# Design review of a minibinder against a Microbacteriaceae Fe-S oxidoreductase

This site on an Fe-S oxidoreductase from Microbacteriaceae posed a mixed chemical problem. Its helices presented aliphatic and aromatic surfaces among several arginines, while a loop exposed backbone groups and more positive charge. An 89-residue minibinder had to cover nonpolar surface and accommodate those polar groups in a single pose.

Target sequence: MSLGLSIGRAARDAVRVQAGAGFAVATAGAKLWGRMLGGSFRKHGELTVVSDLPKWAFGRGGTCVGGVVLSNRELNDTVLEHEDVHRKQWRRYGLLFIPMYFAAGIDPLQNRFEIEADLVKGGYVKAR

Starting binder: EEEEDEEDEEEMEKILEKYLEQAKNTSPEEQEEQNKQFFEFMMNIAKAFEEFGEDEDDFEELMGEIGEIFFLYFLFKFYLYLLLLLLEN

Computed backbone of the complex, before any changes:
Amino acid sequence: MSLGLSIGRAARDAVRVQAGAGFAVATAGAKLWGRMLGGSFRKHGELTVVSDLPKWAFGRGGTCVGGVVLSNRELNDTVLEHEDVHRKQWRRYGLLFIPMYFAAGIDPLQNRFEIEADLVKGGYVKAR
Amino acid sequence: EEEEDEEDEEEMEKILEKYLEQAKNTSPEEQEEQNKQFFEFMMNIAKAFEEFGEDEDDFEELMGEIGEIFFLYFLFKFYLYLLLLLLEN
């Protein structure tokens, strides 16, 4: 059996449904990791916000993984508006968002996903 | 909008195929070596910043960002493993 051909066919078939499954896995994984690290959980709209995480595990600015925002500190509403755009990107792309995000560049000023989130943060477009 | 959806779908298909093929062709021993090399690469970045950085707060932030990348790395590897299990039934 040619595994290469089988994987290619499977990838085409999976891409349409993988976003939902990937989002669920990312959300569950982030919640589990946040709980294991002793984070403080709260809800903010559609986001689950996990704060007070160790500084060796998460930075101060917040990181959105699936429907979860993780940070070593409390985040204000402006930051969470930015992160909610990332939640929508996670829903659209699933776990493939990870390689897509890094392929878009390490400079956030040139990364198309960060540019989209910054436009919403600036109030020029309504968050969807 | 519809054009973006088709391009995104093609990009996702290519990325998924690439990583699934790589994961299938990588033995457990090779996977351990990849993880070790990834860890060493990230730690070398931290060491370089410590030597050239002047602000303790910036170093702490870098360590946190490295932690985020470790979490994402292993989360993605776990996801690929689940997908390979489903393909094998």

All structures and binding outcomes here were computational estimates, and none was measured. Each candidate was made from, and compared with, the incumbent, the best design up to that point. Residues of the target are labelled as such; all others belong to the binder.

## Glu9 to Arg and Phe78 to Leu

Glu9, in the first helix, lay against target Val15 and formed a salt bridge with target Arg16. Phe78, in the third helix, touched target Val25. With Arg and Leu in their places, the candidate was predicted to bind far worse and could not be placed reliably. Repulsion between Arg9 and target Arg16 was plausible, although this comparison did not separate the two changes.

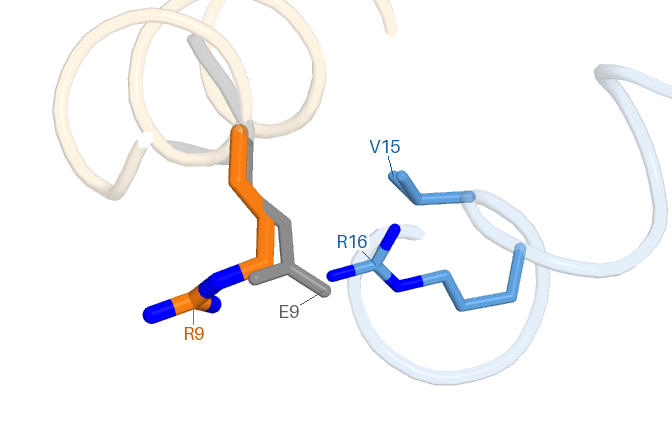
Glu9 to Arg beside target Val15 and Arg16, with the old side chain gray, the new one orange and target residues blue. These views use one predicted model apiece and draw its polar contacts as dashes; the text goes by what most predictions agree on, which may be fewer bonds.

## Tyr19 to Met

Tyr19, in the first helix, rested on target Pro99. Changing it to Met gave a poorer predicted binder. Methionine still reached the proline, suggesting that a flat aromatic ring suited that surface better than a flexible chain.

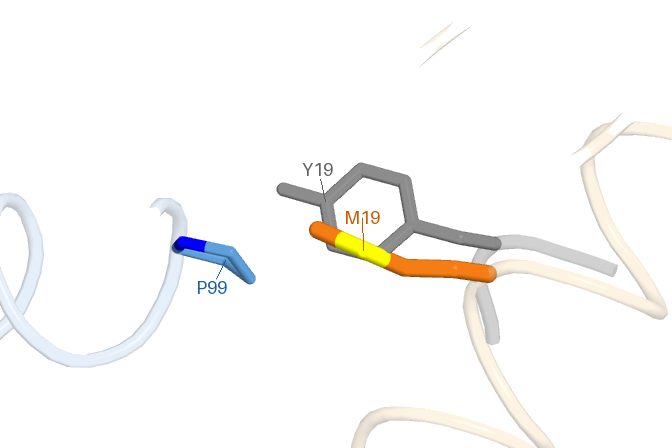
Tyr19 to Met beside target Pro99.

## Glu11 to Lys, Glu21 to Arg and Glu61 to Ala

In the first helix, Glu11 touched target Met100 and paired with target Arg112, while Glu21 grazed target Ile7. Glu61, in the third, lay against target Gly59 and Arg60, engaging both the arginine's backbone and its charge. Together the changes were predicted to be severely damaging, and no dependable pose emerged. Removing acidic partners from target arginines probably contributed, but no single change could be blamed.

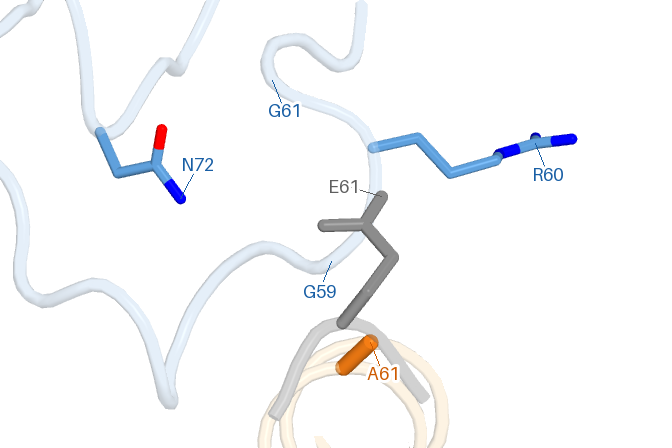
Glu61 to Ala with target Gly59, Arg60, Gly61 and Asn72.

## Lys14 to Ser

Lys14, in the first helix, had no lasting contact with the target. The Ser candidate was a far poorer predicted binder. Serine made no steady contact either, but elsewhere the salt bridge from Glu60 to target Lys55 disappeared and some packing shifted. Local contacts did not explain the result; serine's low helix propensity may have mattered.

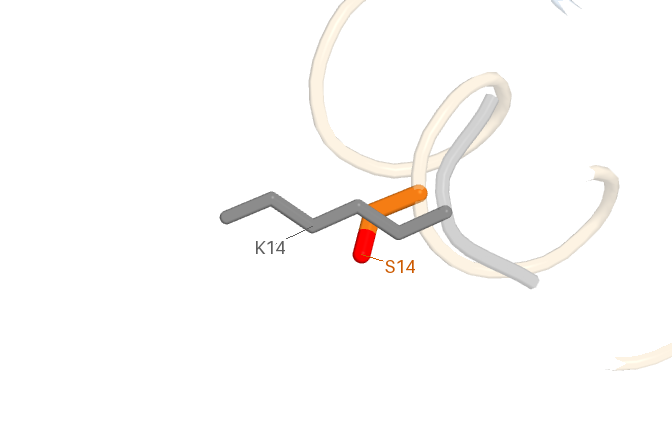
Lys14 to Ser, with no target residue near enough to draw.

## Glu4 to Tyr

Glu4 sat in the N-terminal loop without a steady target partner. Tyr was predicted to be tolerated, leaving binding about the same, and the change was not kept. The tyrosine lay against target Arg16 and Arg92 and hydrogen-bonded to the latter's backbone, while Phe78 lost target Val25. The gains and the loss may have offset each other.

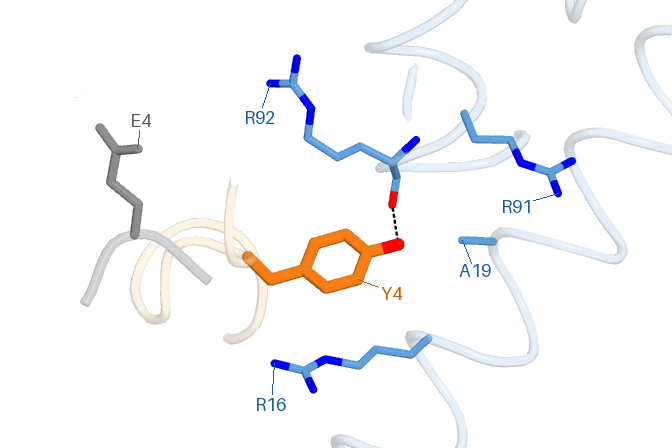
Glu4 to Tyr near target Arg16, Ala19, Arg91 and Arg92, with the old binder overlaid on the new pose.

## Phe78 to Leu

Phe78, which touched target Val25, was now changed to Leu alone. This candidate was predicted to bind worse. Leucine made no lasting contact, and although Tyr79 picked up target Val25, the smaller side chain apparently lacked the necessary reach. The setback was milder than when Glu9 to Arg accompanied it, implying that the arginine had added harm.

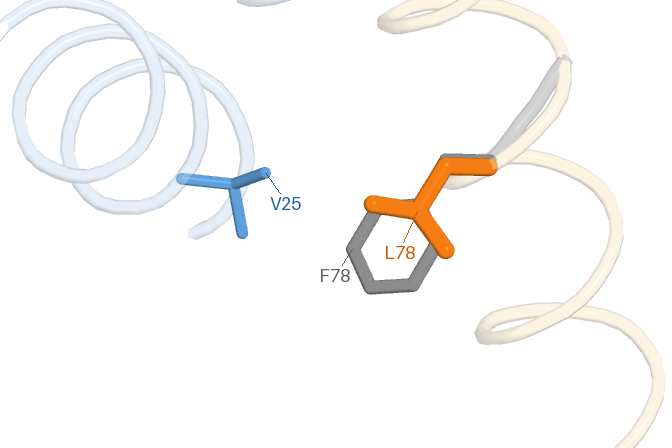
Phe78 to Leu beside target Val25.

## Glu1 to Asp and Glu2 to Pro

Neither of the first two glutamates held on to the target. Replacing them with Asp and Pro was predicted to be advantageous, and the candidate became the incumbent. The new residues also lacked steady contacts, and Glu9 lost its salt bridge to target Arg16, so the contacts offered no explanation. Proline may have restrained the loop, but its effect was not isolated.

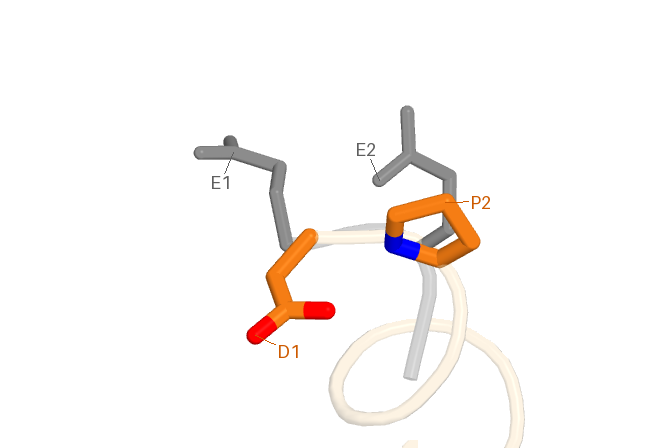
Glu1 to Asp and Glu2 to Pro, with no target residue within drawing range.

## Gly67 to Leu

Gly67, in the third helix, only brushed target Trp56 and Ala57. With Leu there, the design was predicted to bind far worse. Leucine packed against target Trp56, but Glu60 lost its salt bridge to target Lys55 and Glu61 its hydrogen bond to the backbone of target Arg60. The added bulk probably disturbed the fit between helix and target loop.

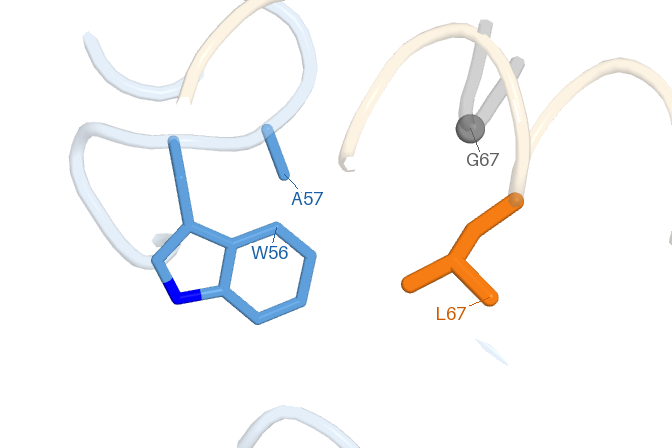
Gly67 to Leu beside target Trp56 and Ala57.

## Glu17 to Trp and Gly64 to Met

Glu17, in the first helix, touched target Ile7 and Gly8; Gly64, in the third, shared a backbone-to-backbone hydrogen bond with target Lys55. Introducing Trp and Met produced a much poorer predicted binder with no trustworthy pose. Methionine may have crowded the close backbone approach, though the tryptophan could also have been responsible.

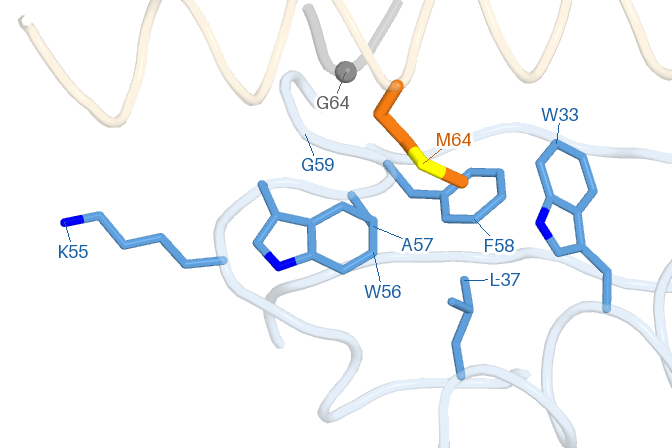
Gly64 to Met with target Trp33, Leu37 and the loop from Lys55 to Gly59.

## Phe71 to Glu

Phe71, in the third helix, nestled against target Gly29, Ala30, Trp33 and Val65. The change to Glu was predicted to be highly damaging. No reliable complex was obtained, most likely because a carboxylate could neither fill this nonpolar patch nor find a partner to compensate for its lost water.

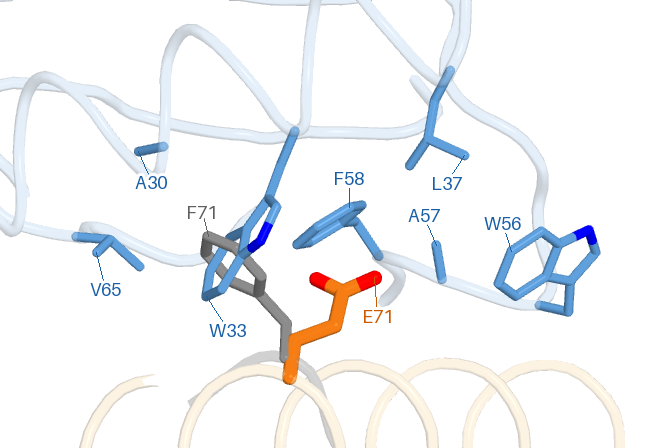
Phe71 to Glu among target residues including Ala30, Trp33, Phe58 and Val65.

## Ile15 to His, Glu17 to Arg and Tyr79 to Lys

Ile15, in the first helix, touched target Pro99 and Met100, and Glu17 met target Ile7 and Gly8. Tyr79, in the third, hydrogen-bonded to target Gln18 and lay against target Gly22, Val25 and Leu95. The combined candidate was predicted to bind far worse, and its placement was uncertain. Polar groups on nonpolar surfaces and extra positive charge near a basic target were both possible causes.

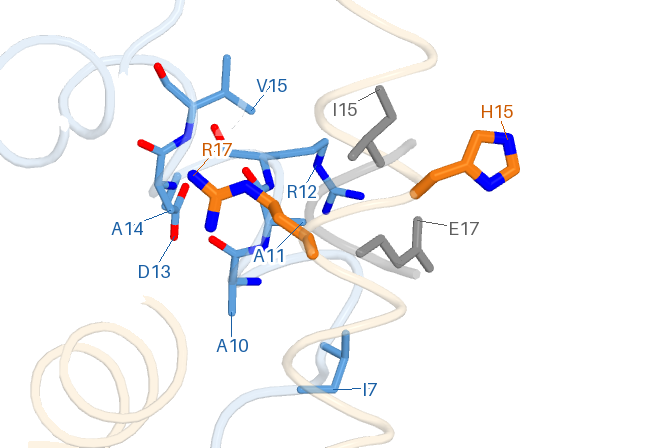
Ile15 to His and Glu17 to Arg, overlaid on the earlier pose, with target residues including Ile7, Ala11, Arg12 and Val15.

## Glu4 to Tyr, Asp8 to Glu and Glu9 to Leu

Glu4 still lacked a steady partner. In the first helix, Asp8 hydrogen-bonded to target Tyr93 and paired with target Arg112, while Glu9 now only grazed target Val15. The three changes gave a better predicted binder, which became the incumbent.

Tyr4 lay against target Val15 and Arg92 and hydrogen-bonded to the arginine's backbone. Glu8 kept the bond to target Tyr93 and formed salt bridges with target Arg92 and Arg128, and Leu9 covered target Arg12 and Val15. Pro2 and Glu3 also engaged target Arg92. Since Tyr4 alone had been neutral in the starting design, the gain probably involved the other changes or their combination.

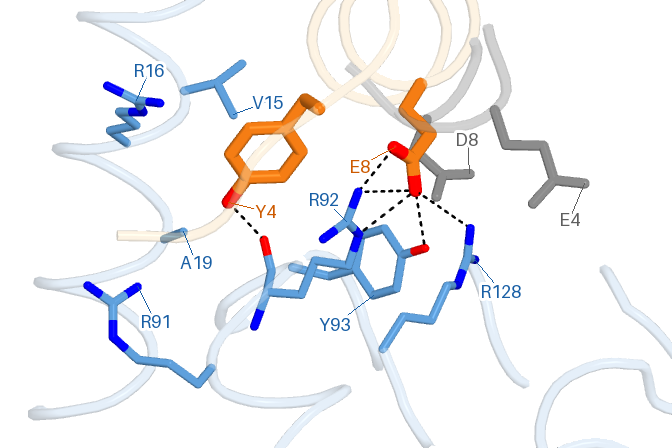
Asp8 to Glu and Glu4 to Tyr with target residues including Val15, Arg92, Tyr93 and Arg128.

## Leu75 to Thr

Leu75, in the third helix, spanned target Ala26 and Leu95. Thr made the design a far poorer predicted binder. It retained only target Leu95, and the salt bridges from Glu60 and Glu61 to the target loop were lost. A shorter, polar, beta-branched residue probably served both the packing and the helix less well.

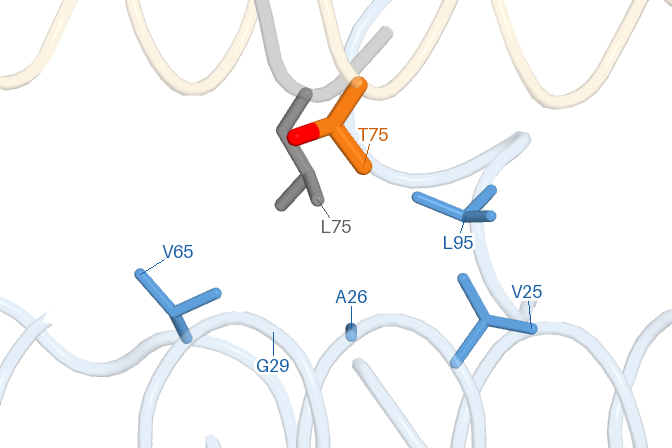
Leu75 to Thr with target Val25, Ala26, Gly29, Val65 and Leu95.

## Phe76 to His

Phe76, next along that helix, packed against target Leu95, Ile98 and Pro99. His was predicted to be strongly damaging. It kept only a glancing contact with target Ile98, suggesting that a smaller, more polar ring was a poor match for this hydrocarbon surface.

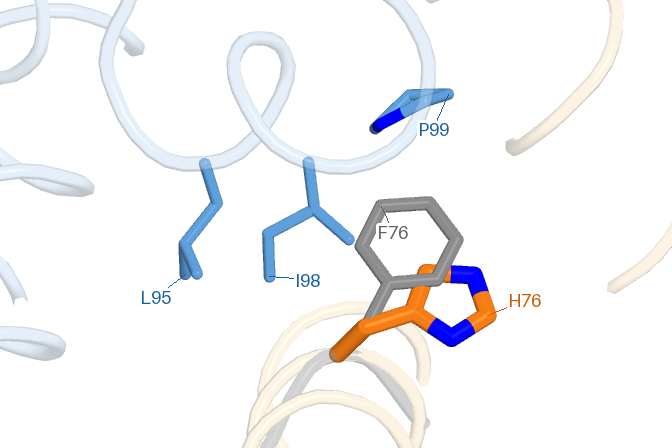
Phe76 to His beside target Leu95, Ile98 and Pro99.

## Gly64 to Leu and Glu65 to Gln

Gly64 held its backbone hydrogen bond to target Lys55, and neighbouring Glu65 scarcely reached target Gly59. With Leu and Gln, the candidate was predicted to bind much worse. Leu64 met target Trp56, Ala57 and Gly59 but gave up the backbone bond, Gln65 had no steady partner, and Glu60 lost its salt bridge. Both candidates with bulk at position 64 fared badly, consistent with crowding, although neither changed it alone.

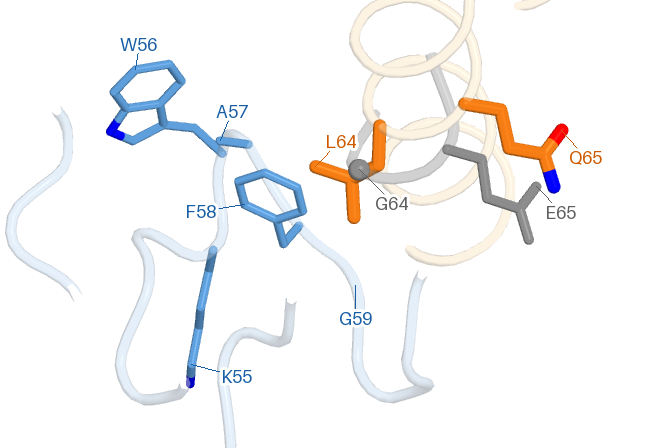
Gly64 to Leu and Glu65 to Gln beside the target loop from Lys55 to Gly59.

## Tyr79 to Gly

Tyr79 hydrogen-bonded to the backbone of target Gln18 and Gly22 and also touched target Val25 and Leu95. Reducing it to Gly was predicted to be advantageous, and this candidate became the incumbent.

Glycine only skimmed target Val25 and Leu95. Elsewhere, Leu16 gained target Ala14 and Val15, and Leu75 gained target Val25, while some first-helix contacts were lost, including that of Ile15 with target Pro99. Removing the ring may have let the helices settle into a fit worth more than the tyrosine's hydrogen bonds.

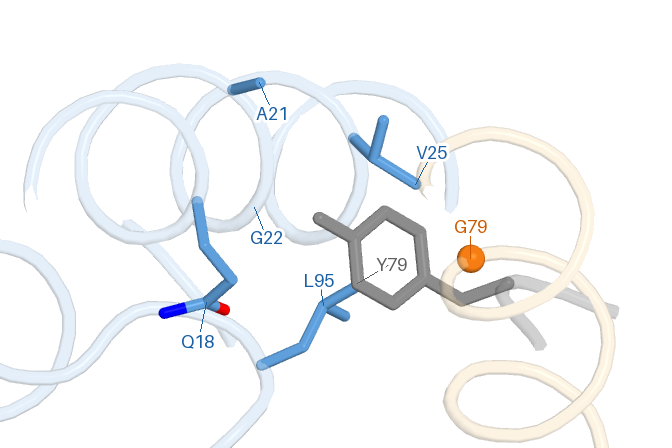
Tyr79 to Gly with target Gln18, Ala21, Gly22, Val25 and Leu95.

## Met12 to Arg

Met12, in the first helix, sat among target Val15, Tyr93 and Leu96. The Arg candidate was predicted to bind far worse. Arginine hydrogen-bonded to the backbone of target Arg92 and kept target Tyr93 and Leu96, but lost target Val15. Tyr4 also let go of target Arg92, and Asp1 lost a salt bridge to target Arg91. A positive charge in this largely nonpolar spot probably disrupted the arrangement nearby.

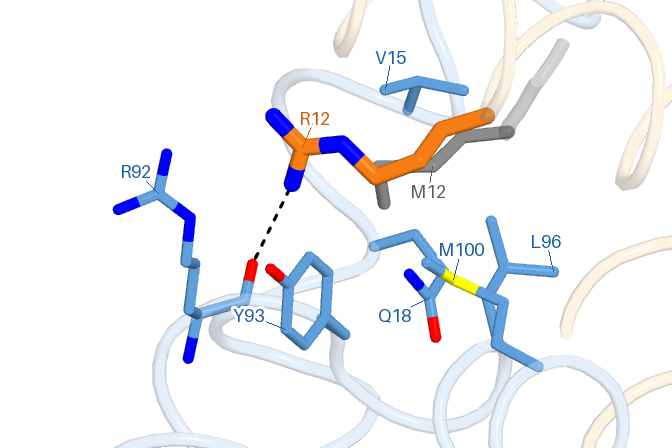
Met12 to Arg among target residues including Val15, Arg92, Tyr93 and Leu96.

## The resulting design and the target's preferences

The best design was the Tyr79 to Gly candidate, which also carried Glu1 to Asp, Glu2 to Pro, Glu4 to Tyr, Asp8 to Glu and Glu9 to Leu. It was a far better predicted binder than the start, with a confidently modelled interface.

Final binder: DPEYDEEELEEMEKILEKYLEQAKNTSPEEQEEQNKQFFEFMMNIAKAFEEFGEDEDDFEELMGEIGEIFFLYFLFKFGLYLLLLLLEN

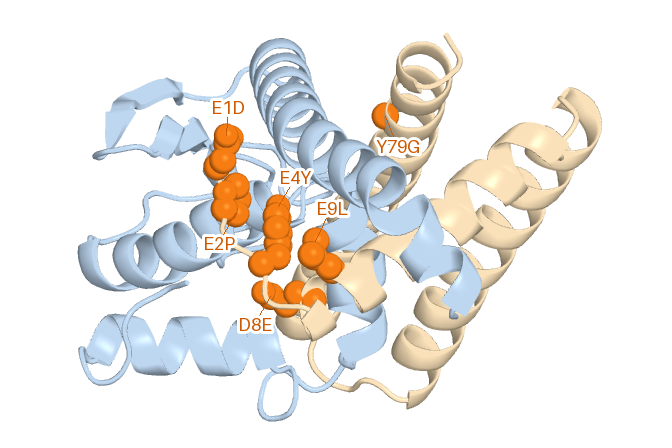
The final complex, with the target pale blue, the binder pale orange and side chains that differ from the start as orange spheres.

The predictions favored large nonpolar side chains at the heart of the interface: Phe71 against target Trp33 and Val65, Leu75 against target Val25 and Ala26, Phe76 against target Leu95, Ile98 and Pro99, and Met12 against target Val15, Tyr93 and Leu96. Leu16 and Leu72 added packing but were never varied. Aromatic residues were preferred to the alternatives tried at positions 19 and 78, although Phe78 made no steady contact in the final model.

Around that core, the favored design set acids against the target's bases, pairing Glu8, Glu11, Glu60 and Glu61 with target Arg92, Arg112, Lys55 and Arg60, respectively. Glu68, also never varied, hydrogen-bonded to the target loop's backbone and to target Thr63. Glycine was favored at positions 67 and 79, and probably at 64.

The predictions disfavored polar or charged replacements in the nonpolar core, bulk facing the target loop, serine at position 14 and, with less certainty, added positive charge. They favored preserving the close fit of both helices over adding a contact at its expense.